# Editing an antibody against a 2Fe-2S ferredoxin-type domain

An arginine sits on a strand of this target, its long, positively charged side chain able both to donate hydrogen bonds and to stack against rings. Beside it lie an isoleucine, small hydrophobic residues and a few acidic groups. The target is a 2Fe-2S ferredoxin-type domain-containing protein from Spirochaetota, and the binder is an antibody Fv.

Target sequence: MARARLSYADRPAAEFETSLAMSILVSAGRAGVPLRHDCGGKAQCGTCRVRVISGTISPMADRERARLHAVRAGNDERLACQARAGSDLVLEAVLPLGAAEKNRGPRGGQA

Starting antibody: VH: QVQLVQSGAEVKKPGSSVKVSCKASGGSSNYQRFSWVRQAPGQGLEWMGSIYLTSGNTNYAQKFQGRVTITADESTSTAYMELSSLRSEDTAVYYCARGSRYYFAHWGQGTLVTVSS VL: DIQMTQSPSSVSASVGDRVTITCRASQGINALLNWYQQKPGKAPKLLIYAAKRLGSGVPSRFSGSGSGTDFTLTISSLQPEDFATYYCQQSFSGYTFGQGTKVEIK

Co-folded model of the target and the binder:
Amino acid sequence: MARARLSYADRPAAEFETSLAMSILVSAGRAGVPLRHDCGGKAQCGTCRVRVISGTISPMADRERARLHAVRAGNDERLACQARAGSDLVLEAVLPLGAAEKNRGPRGGQA
Amino acid sequence: QVQLVQSGAEVKKPGSSVKVSCKASGGSSNYQRFSWVRQAPGQGLEWMGSIYLTSGNTNYAQKFQGRVTITADESTSTAYMELSSLRSEDTAVYYCARGSRYYFAHWGQGTLVTVSS
Amino acid sequence: DIQMTQSPSSVSASVGDRVTITCRASQGINALLNWYQQKPGKAPKLLIYAAKRLGSGVPSRFSGSGSGTDFTLTISSLQPEDFATYYCQQSFSGYTFGQGTKVEIK
């Protein structure tokens, strides 16, 4: 099993187990590691964006590419709801969780 | 695209303080972290500290702990660095940089601070 | 603090040469190593992050490699605009820069 380290603007970094079997978002959720996903992991919002610092990550499908383009994501960004780890990862959440996200708990609401 | 514009050069006396500003402009940015890095004349680069714009959380290099204060104003996308108890060896160009936790993607033009009696 | 040692301190080279600069960390840094280019009177510019990933707009003649404690920046065919000072920097624990390597005209 691969491990990911996820850094945030507004809380301490967390580590969690990942695999090619599930998305980064699902893996984080199973470990109680919070990450925004306002649309519920459907590639419709872009709030689950992570910056991939190091590691191998699954190929990008057209739906994901289109959403990343629509939100003007950087070249090293992926949607955590669509991407799967191919190796150990170092990640950074692009958006802060914010006070509203923290008040709703680790997985928050959905879109 | 993202531009970081710093305040102008300053000449200071030993024992005083200096406060340098760094304003981000040029559209929205996905980078939340401002960092301050200085370079004495003819010398290398030295990280002083960083701040996350939205939370205000700071991290300081041990060498500067107690002398440096980094603050930010999220409404204006501006970071500030204040260095106190200035000495002649604090003469340097002070850069702000914006990036991830892991790299400095964009750099300001630098602010020369000269400390002399 | 993690110390970063670059070598050489300077290199004298001609346009078209292959230039290699090394950087050694005092402990393992999990490939969290960046390279910056700085020209006189200018701010540093990000070239490479996470040992091998190219920064935005950086020409492909620049490449990075390494893991653990030993890292290399390579310029495959030196161009006139590449004469500058190059700094490595770890981002594993705080941030520490190497002392710099000046690449100058032979």

Every structure and outcome here is computed, and none is measured. Residues are numbered sequentially along each chain, without an antibody numbering scheme. Each variant is built on, and compared with, the best design so far, called the working design.

At the start, heavy-chain CDR-H1 meets target R51, CDR-H2 meets the target's A9 and D10 loop, and CDR-H3 lies across the strands carrying target S7, I53, V90 and E92. The light chain contacts target I53, G55 and D76.

## Variant 1

With heavy-chain S55->H, N57->D and Y102->F plus light-chain R53->H, predicted affinity decreases relative to the starting design.

Heavy-chain F102 still covers target I53 and V90, but lacks the hydroxyl for a hydrogen bond to target S7. Light-chain H53 loses the arginine's bonds to the backbone of target I53 and G55. Heavy-chain H55 keeps the serine's contacts, while D57 makes no lasting ones. The missing hydrogen bonds plausibly matter, though no edit is isolated.

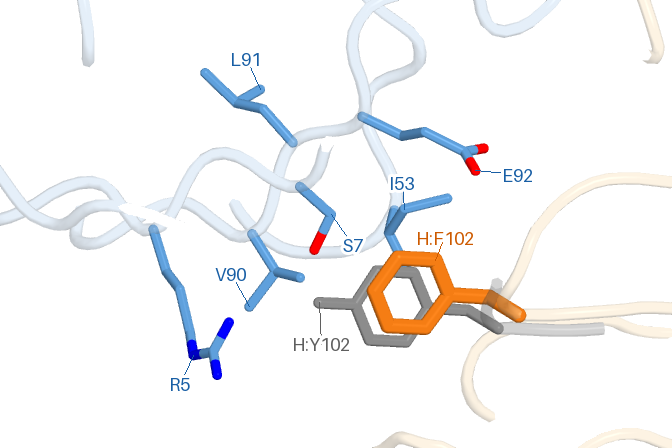
Heavy-chain Y102->F near target S7, I53 and V90, with the old side chain gray, the new one orange and target residues blue. Throughout, dashed lines are the polar contacts of just the one model drawn; the text counts only contacts that most of the models share.

## Variant 2

In terms of predicted binding, heavy-chain N30->E with S100->N is a large step backward.

Heavy-chain N30 normally bonds through its backbone to target R51 and rests against target V94, while S100 grazes target R51, I53 and E92. The variant cannot be placed reliably, so there are no new contacts to explain the loss.

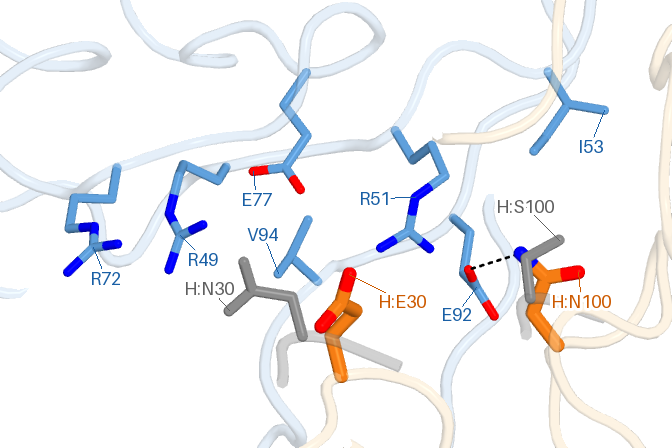
Heavy-chain N30->E and S100->N with target R49, R51, E92 and V94.

## Variant 3

In the heavy-chain Y31->N and Y52->A variant, the modelled bond with the target is weaker.

The tyrosines lie against target R51 and A9, respectively. Without them the antibody shifts: heavy-chain N31 moves to target A9 and E92 and bonds to the backbone of target A93, while heavy-chain A52 hardly reaches A9. Heavy-chain Y102 also loses its bond to target S7. The rings may help set the binding orientation.

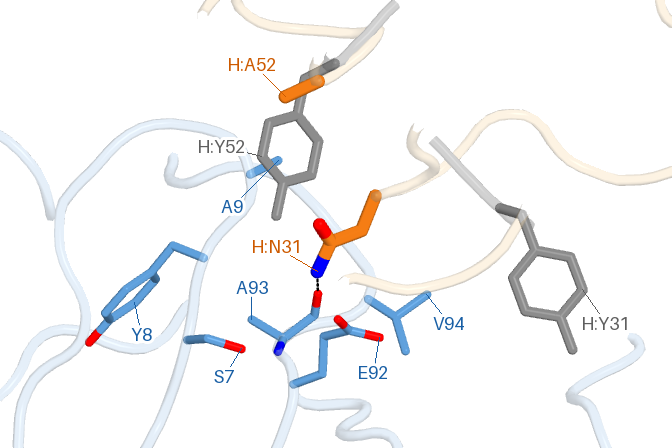
Heavy-chain Y31->N and Y52->A near target A9, E92 and A93, with the old binder laid onto the new pose.

## Variant 4

The predicted outcome of heavy-chain T54->S with light-chain Y49->Q is no real change in binding.

Light-chain Q49, a framework residue, keeps the tyrosine's hydrogen bond to target D76 but gives up its packing, suggesting that a polar group can suffice here. Heavy-chain S54, like the threonine, only brushes target A9 and P96. The working design stays as it is.

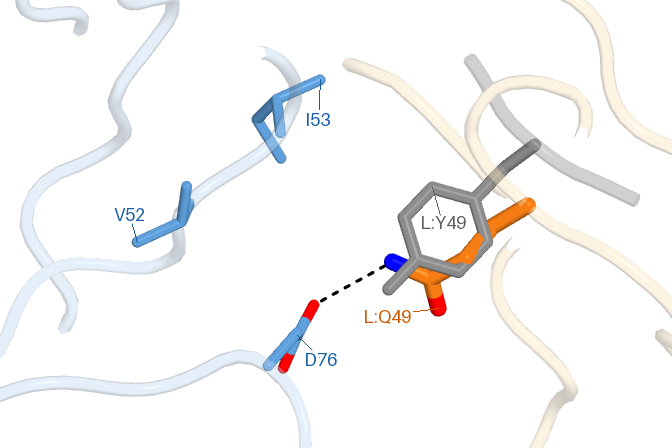
Light-chain Y49->Q beside target V52, I53 and D76.

## Variant 5

Upon heavy-chain T54->V and light-chain R53->K, the complex is predicted to form more readily.

Valine replaces threonine's hydroxyl with a methyl, and heavy-chain V54 now sits against target P96, a natural match for proline's nonpolar ring. Heavy-chain Q32 joins it there. Light-chain K53 bonds to the backbone of target V52 and I53, where arginine reached I53 and G55. Either edit could be responsible, and both enter the working design.

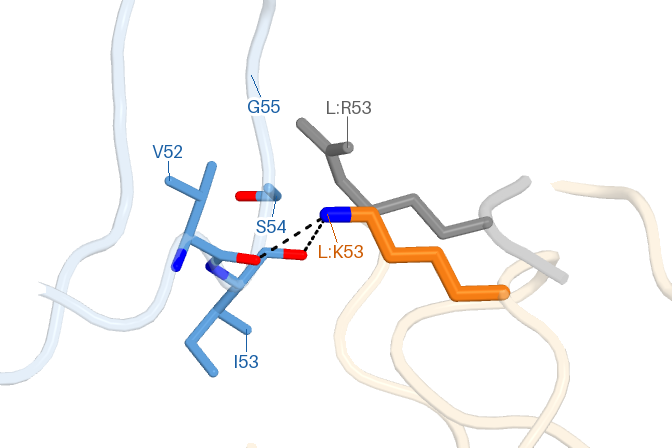
Light-chain R53->K alongside target V52, I53, S54 and G55.

## Variant 6

In the heavy-chain R33->Y and S100->T variant, the predicted hold on the target is much weaker.

Neither residue at heavy-chain position 33 makes a steady contact. Heavy-chain S100 now leans on target R51, and threonine adds contact with target E92. However, heavy-chain N30 loses its backbone bond to R51, and heavy-chain V54 leaves target P96. The extra methyl may disturb neighboring loops in this setting.

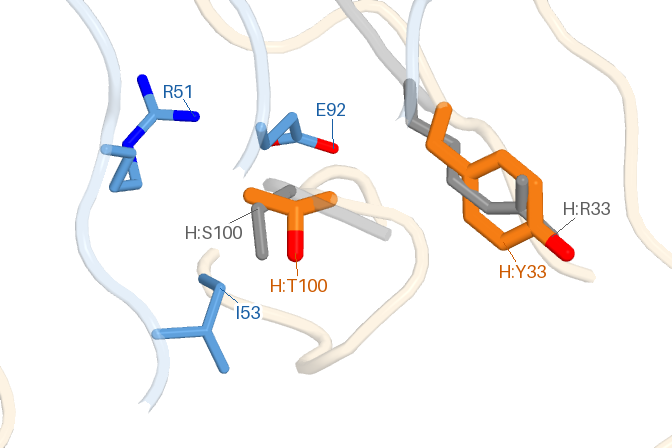
Heavy-chain S100->T and R33->Y with target R51, I53 and E92.

## Variant 7

Following heavy-chain S100->T and Y103->D, predicted affinity falls sharply.

In the working design, heavy-chain Y103 hydrogen-bonds to target R51 and D76 and lies against target R51 and I53. Aspartate removes that ring and could put negative charge near D76. This remains an inference, since no trustworthy pose emerges and position 100 changes too.

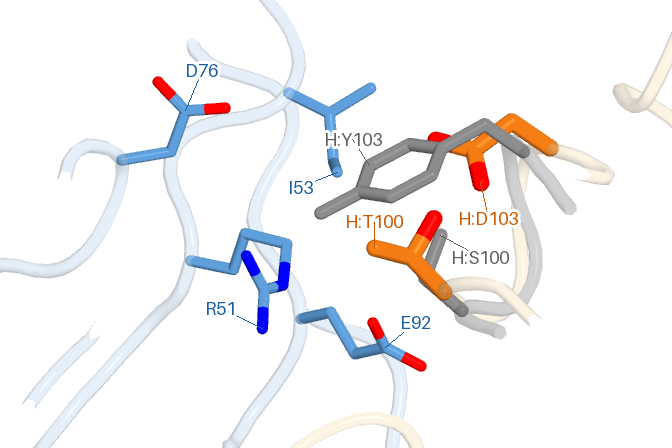
Heavy-chain S100->T and Y103->D near target R51, I53, D76 and E92.

## Variant 8

For modelled binding, the combination of heavy-chain N30->S, Q32->L, S55->T and Y103->F is a step backward.

Heavy-chain S30 keeps the backbone bond to target R51 and adds side-chain bonding, but leaves target V94. Heavy-chain L32 covers target A9 and P96 as glutamine does, while heavy-chain T55 loses the bond to A9's backbone. Heavy-chain F103 retains only its packing against R51, so the tyrosine hydroxyl may be useful in this pose.

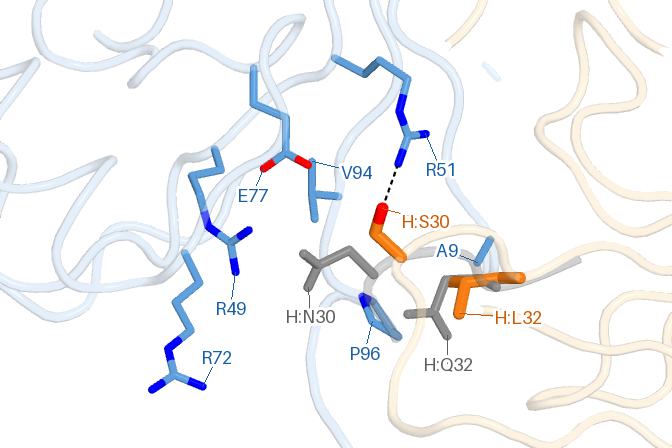
Heavy-chain N30->S and Q32->L near target A9, R51, V94 and P96.

## Variant 9

With heavy-chain S100->T and light-chain S93->T, the computed bond with the target is weaker.

Light-chain position 93 has no stable contact either way. Heavy-chain T100 again touches target R51 and E92, and heavy-chain N30 again loses its backbone bond to R51. The repetition suggests that threonine fits awkwardly beside this arrangement of CDR-H1.

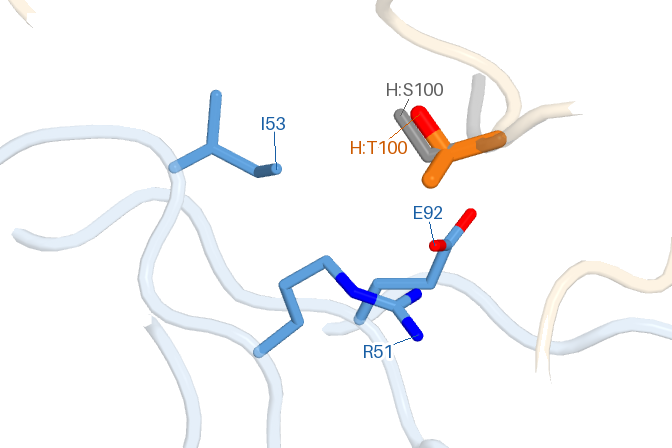
Heavy-chain S100->T beside target R51, I53 and E92.

## Variant 10

The predicted outcome of heavy-chain G56->I with S100->R is a large loss of binding.

Heavy-chain R100 forms a salt bridge with target D76 but brings its positive charge close to target R51. The pose shifts, and heavy-chain N30 and Y31 both let go of R51. Repulsion and bulk probably outweigh the salt bridge. Heavy-chain I56 stays off the target, though replacing glycine could also strain its loop.

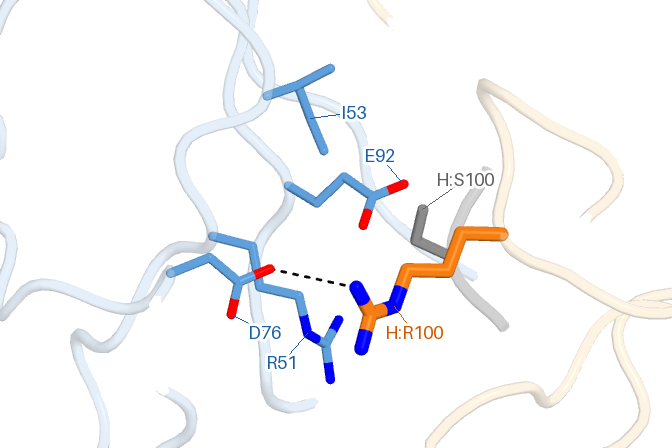
Heavy-chain S100->R among target R51, I53, D76 and E92.

## Variant 11

Upon heavy-chain R33->Y and light-chain F92->D, the complex is expected to form about as readily as before.

Light-chain D92 makes a salt bridge with target R5, where phenylalanine has no steady partner. Heavy-chain Y33 finds no partner, while heavy-chain N30 and S100 lose contacts with target R51, and Q32 with target P96. Gains and losses may cancel, so losing the N30 bond is not always decisive. Neither edit is kept.

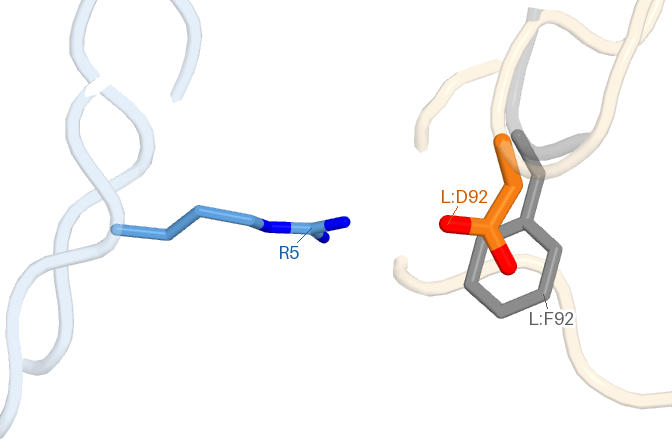
Light-chain F92->D with target R5.

## Variant 12

In the heavy-chain V54->Q and S100->H variant, the modelled hold on the target is far weaker.

Glutamine replaces the nonpolar contact with target P96, and histidine puts a ring where serine meets target R51. No dependable pose results. Together with the asparagine and arginine variants, this hints that heavy-chain position 100 has little spare room.

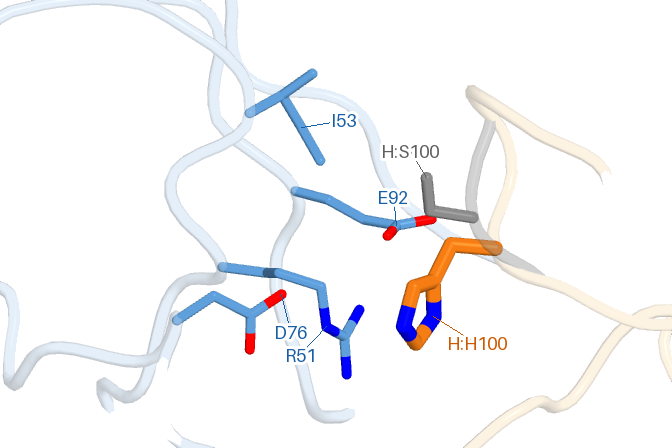
Heavy-chain S100->H near target R51, I53, D76 and E92.

## Variant 13

Predicted affinity drops steeply following heavy-chain V54->P and Y102->E.

Heavy-chain Y102 normally covers target I53 and V90 and bonds to target S7. Glutamate is a poor chemical match for that hydrophobic patch, and proline may distort CDR-H2 near target P96. With the complex too uncertain to inspect, both remain possible explanations.

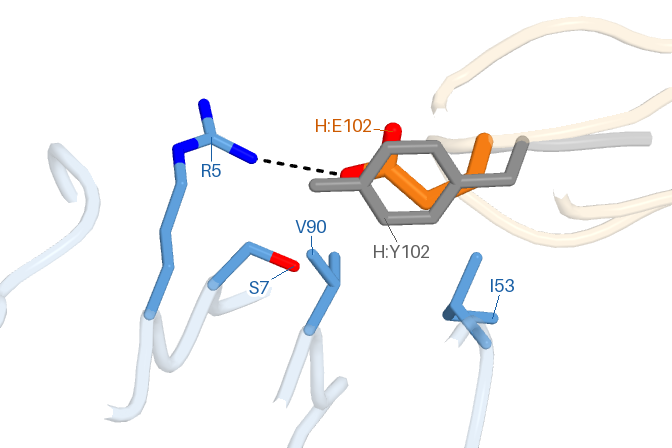
Heavy-chain Y102->E with target R5, S7, I53 and V90.

## Variant 14

In terms of predicted binding, light-chain N30->S with F92->D is an improvement over the working design.

Neither position touches the target consistently before or after, and the salt bridge of variant 11 is absent. The contacts do not explain this gain. Both edits are carried forward.

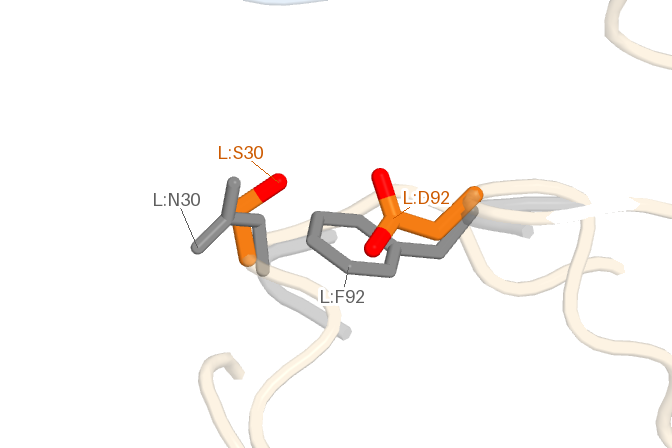
Light-chain F92->D and N30->S, with no target residue close enough to be drawn.

## Variant 15

With heavy-chain Y31->S, N57->W and R101->G plus light-chain L32->G, the predicted bond with the target is far weaker.

Heavy-chain Y31 gives up the ring that meets target R51, and a bulky tryptophan arrives near target A9. Heavy-chain R101 bonds to target E92 through its backbone, which glycine could also do, though with a floppier loop. Light-chain L32 only skims target I53 and V90. The variant has no reliable pose, and the causes cannot be separated.

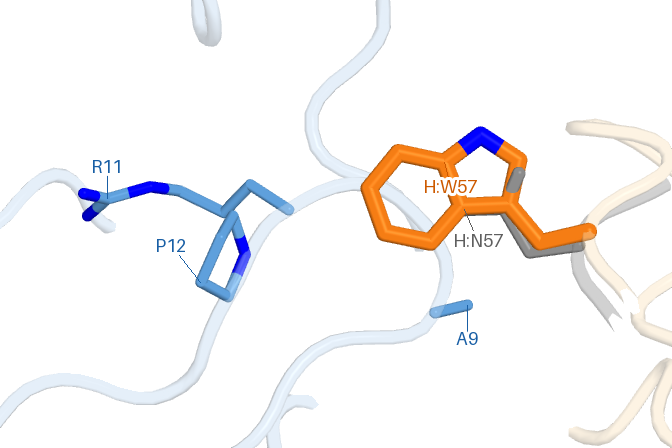
Heavy-chain N57->W near target A9, R11 and P12, with the variant laid onto the earlier design's pose.

## Variant 16

The computed outcome of heavy-chain R33->Y with S100->T, applied to the updated working design, is a loss of binding.

As in variant 6, heavy-chain Y33 stays off the target, T100 meets target R51 and E92, and heavy-chain N30 loses its bond to R51. Heavy-chain Y103 also stops packing against R51. New contacts from heavy-chain Y52 to target Y8 and light-chain L32 to target V90 apparently do not compensate.

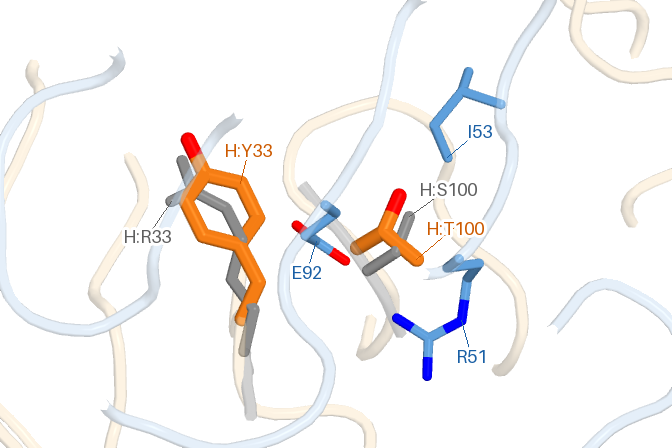
Heavy-chain S100->T and R33->Y beside target R51, I53 and E92.

## Variant 17

Upon heavy-chain Q32->Y, R33->Y and S100->T plus light-chain A31->V, the complex is predicted to form more readily.

The pose shifts. Heavy-chain Y32 leaves the glutamine's place against target A9 and P96 and only grazes target R51, while heavy-chain Y33 takes over at A9. Heavy-chain Y31 replaces N30 as the backbone partner of R51 and settles against target V94 and L95. Heavy-chain T100 now rests on target I53, and light-chain V31 just reaches target S54.

Only Q32->Y and A31->V distinguish this from variant 16, so one or both appear to enable an arrangement that accommodates the other edits. All four are kept.

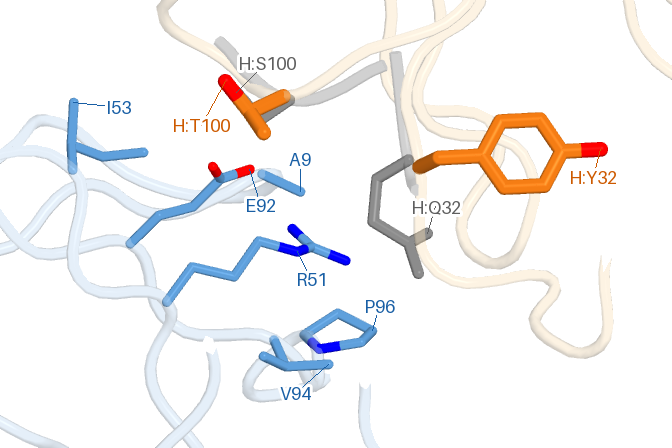
Heavy-chain S100->T and Q32->Y with target A9, R51, I53, V94 and P96.

## What the target wants from a binder

Variant 17 is the best design overall, with a confidently modelled interface and far better predicted binding than the start. It carries heavy-chain Q32->Y, R33->Y, T54->V and S100->T, and light-chain N30->S, A31->V, R53->K and F92->D.

Final antibody: VH: QVQLVQSGAEVKKPGSSVKVSCKASGGSSNYYYFSWVRQAPGQGLEWMGSIYLVSGNTNYAQKFQGRVTITADESTSTAYMELSSLRSEDTAVYYCARGTRYYFAHWGQGTLVTVSS VL: DIQMTQSPSSVSASVGDRVTITCRASQGISVLLNWYQQKPGKAPKLLIYAAKKLGSGVPSRFSGSGSGTDFTLTISSLQPEDFATYYCQQSDSGYTFGQGTKVEIK

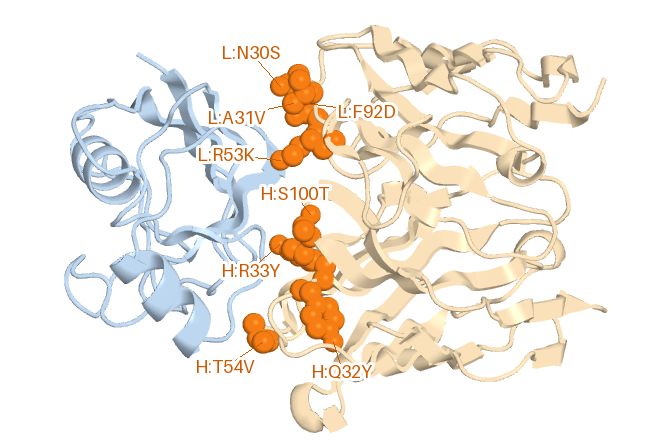
The whole final complex, with the target pale blue, the binder pale orange and side chains that differ from the start as orange spheres.

The predictions favor aromatic and compact nonpolar side chains over the target's hydrophobic surfaces. Heavy-chain Y102 covers target I53 and V90, helped by heavy-chain T100 and light-chain L32. Heavy-chain Y31 covers target V94 and L95, heavy-chain Y33 and Y52 meet target A9, and heavy-chain Y52, V54 and S55 meet target P96.

The favored polar contacts rely largely on backbone atoms. The backbones of heavy-chain Y31 and R101 bond to target R51 and E92, respectively, while heavy-chain Y52 and light-chain K53 bond to the backbones of target V94 and I53. An aspartate at light-chain 92 pairs with target R5.

Although the edits always come in groups, the predictions argue against bulk or positive charge at heavy-chain 100, acidic residues at heavy-chain 102 or 103, and removing the ring at heavy-chain 31. Threonine at heavy-chain 100 is favored only in the rearranged pose, so judge it together with the neighboring CDR-H1 loop.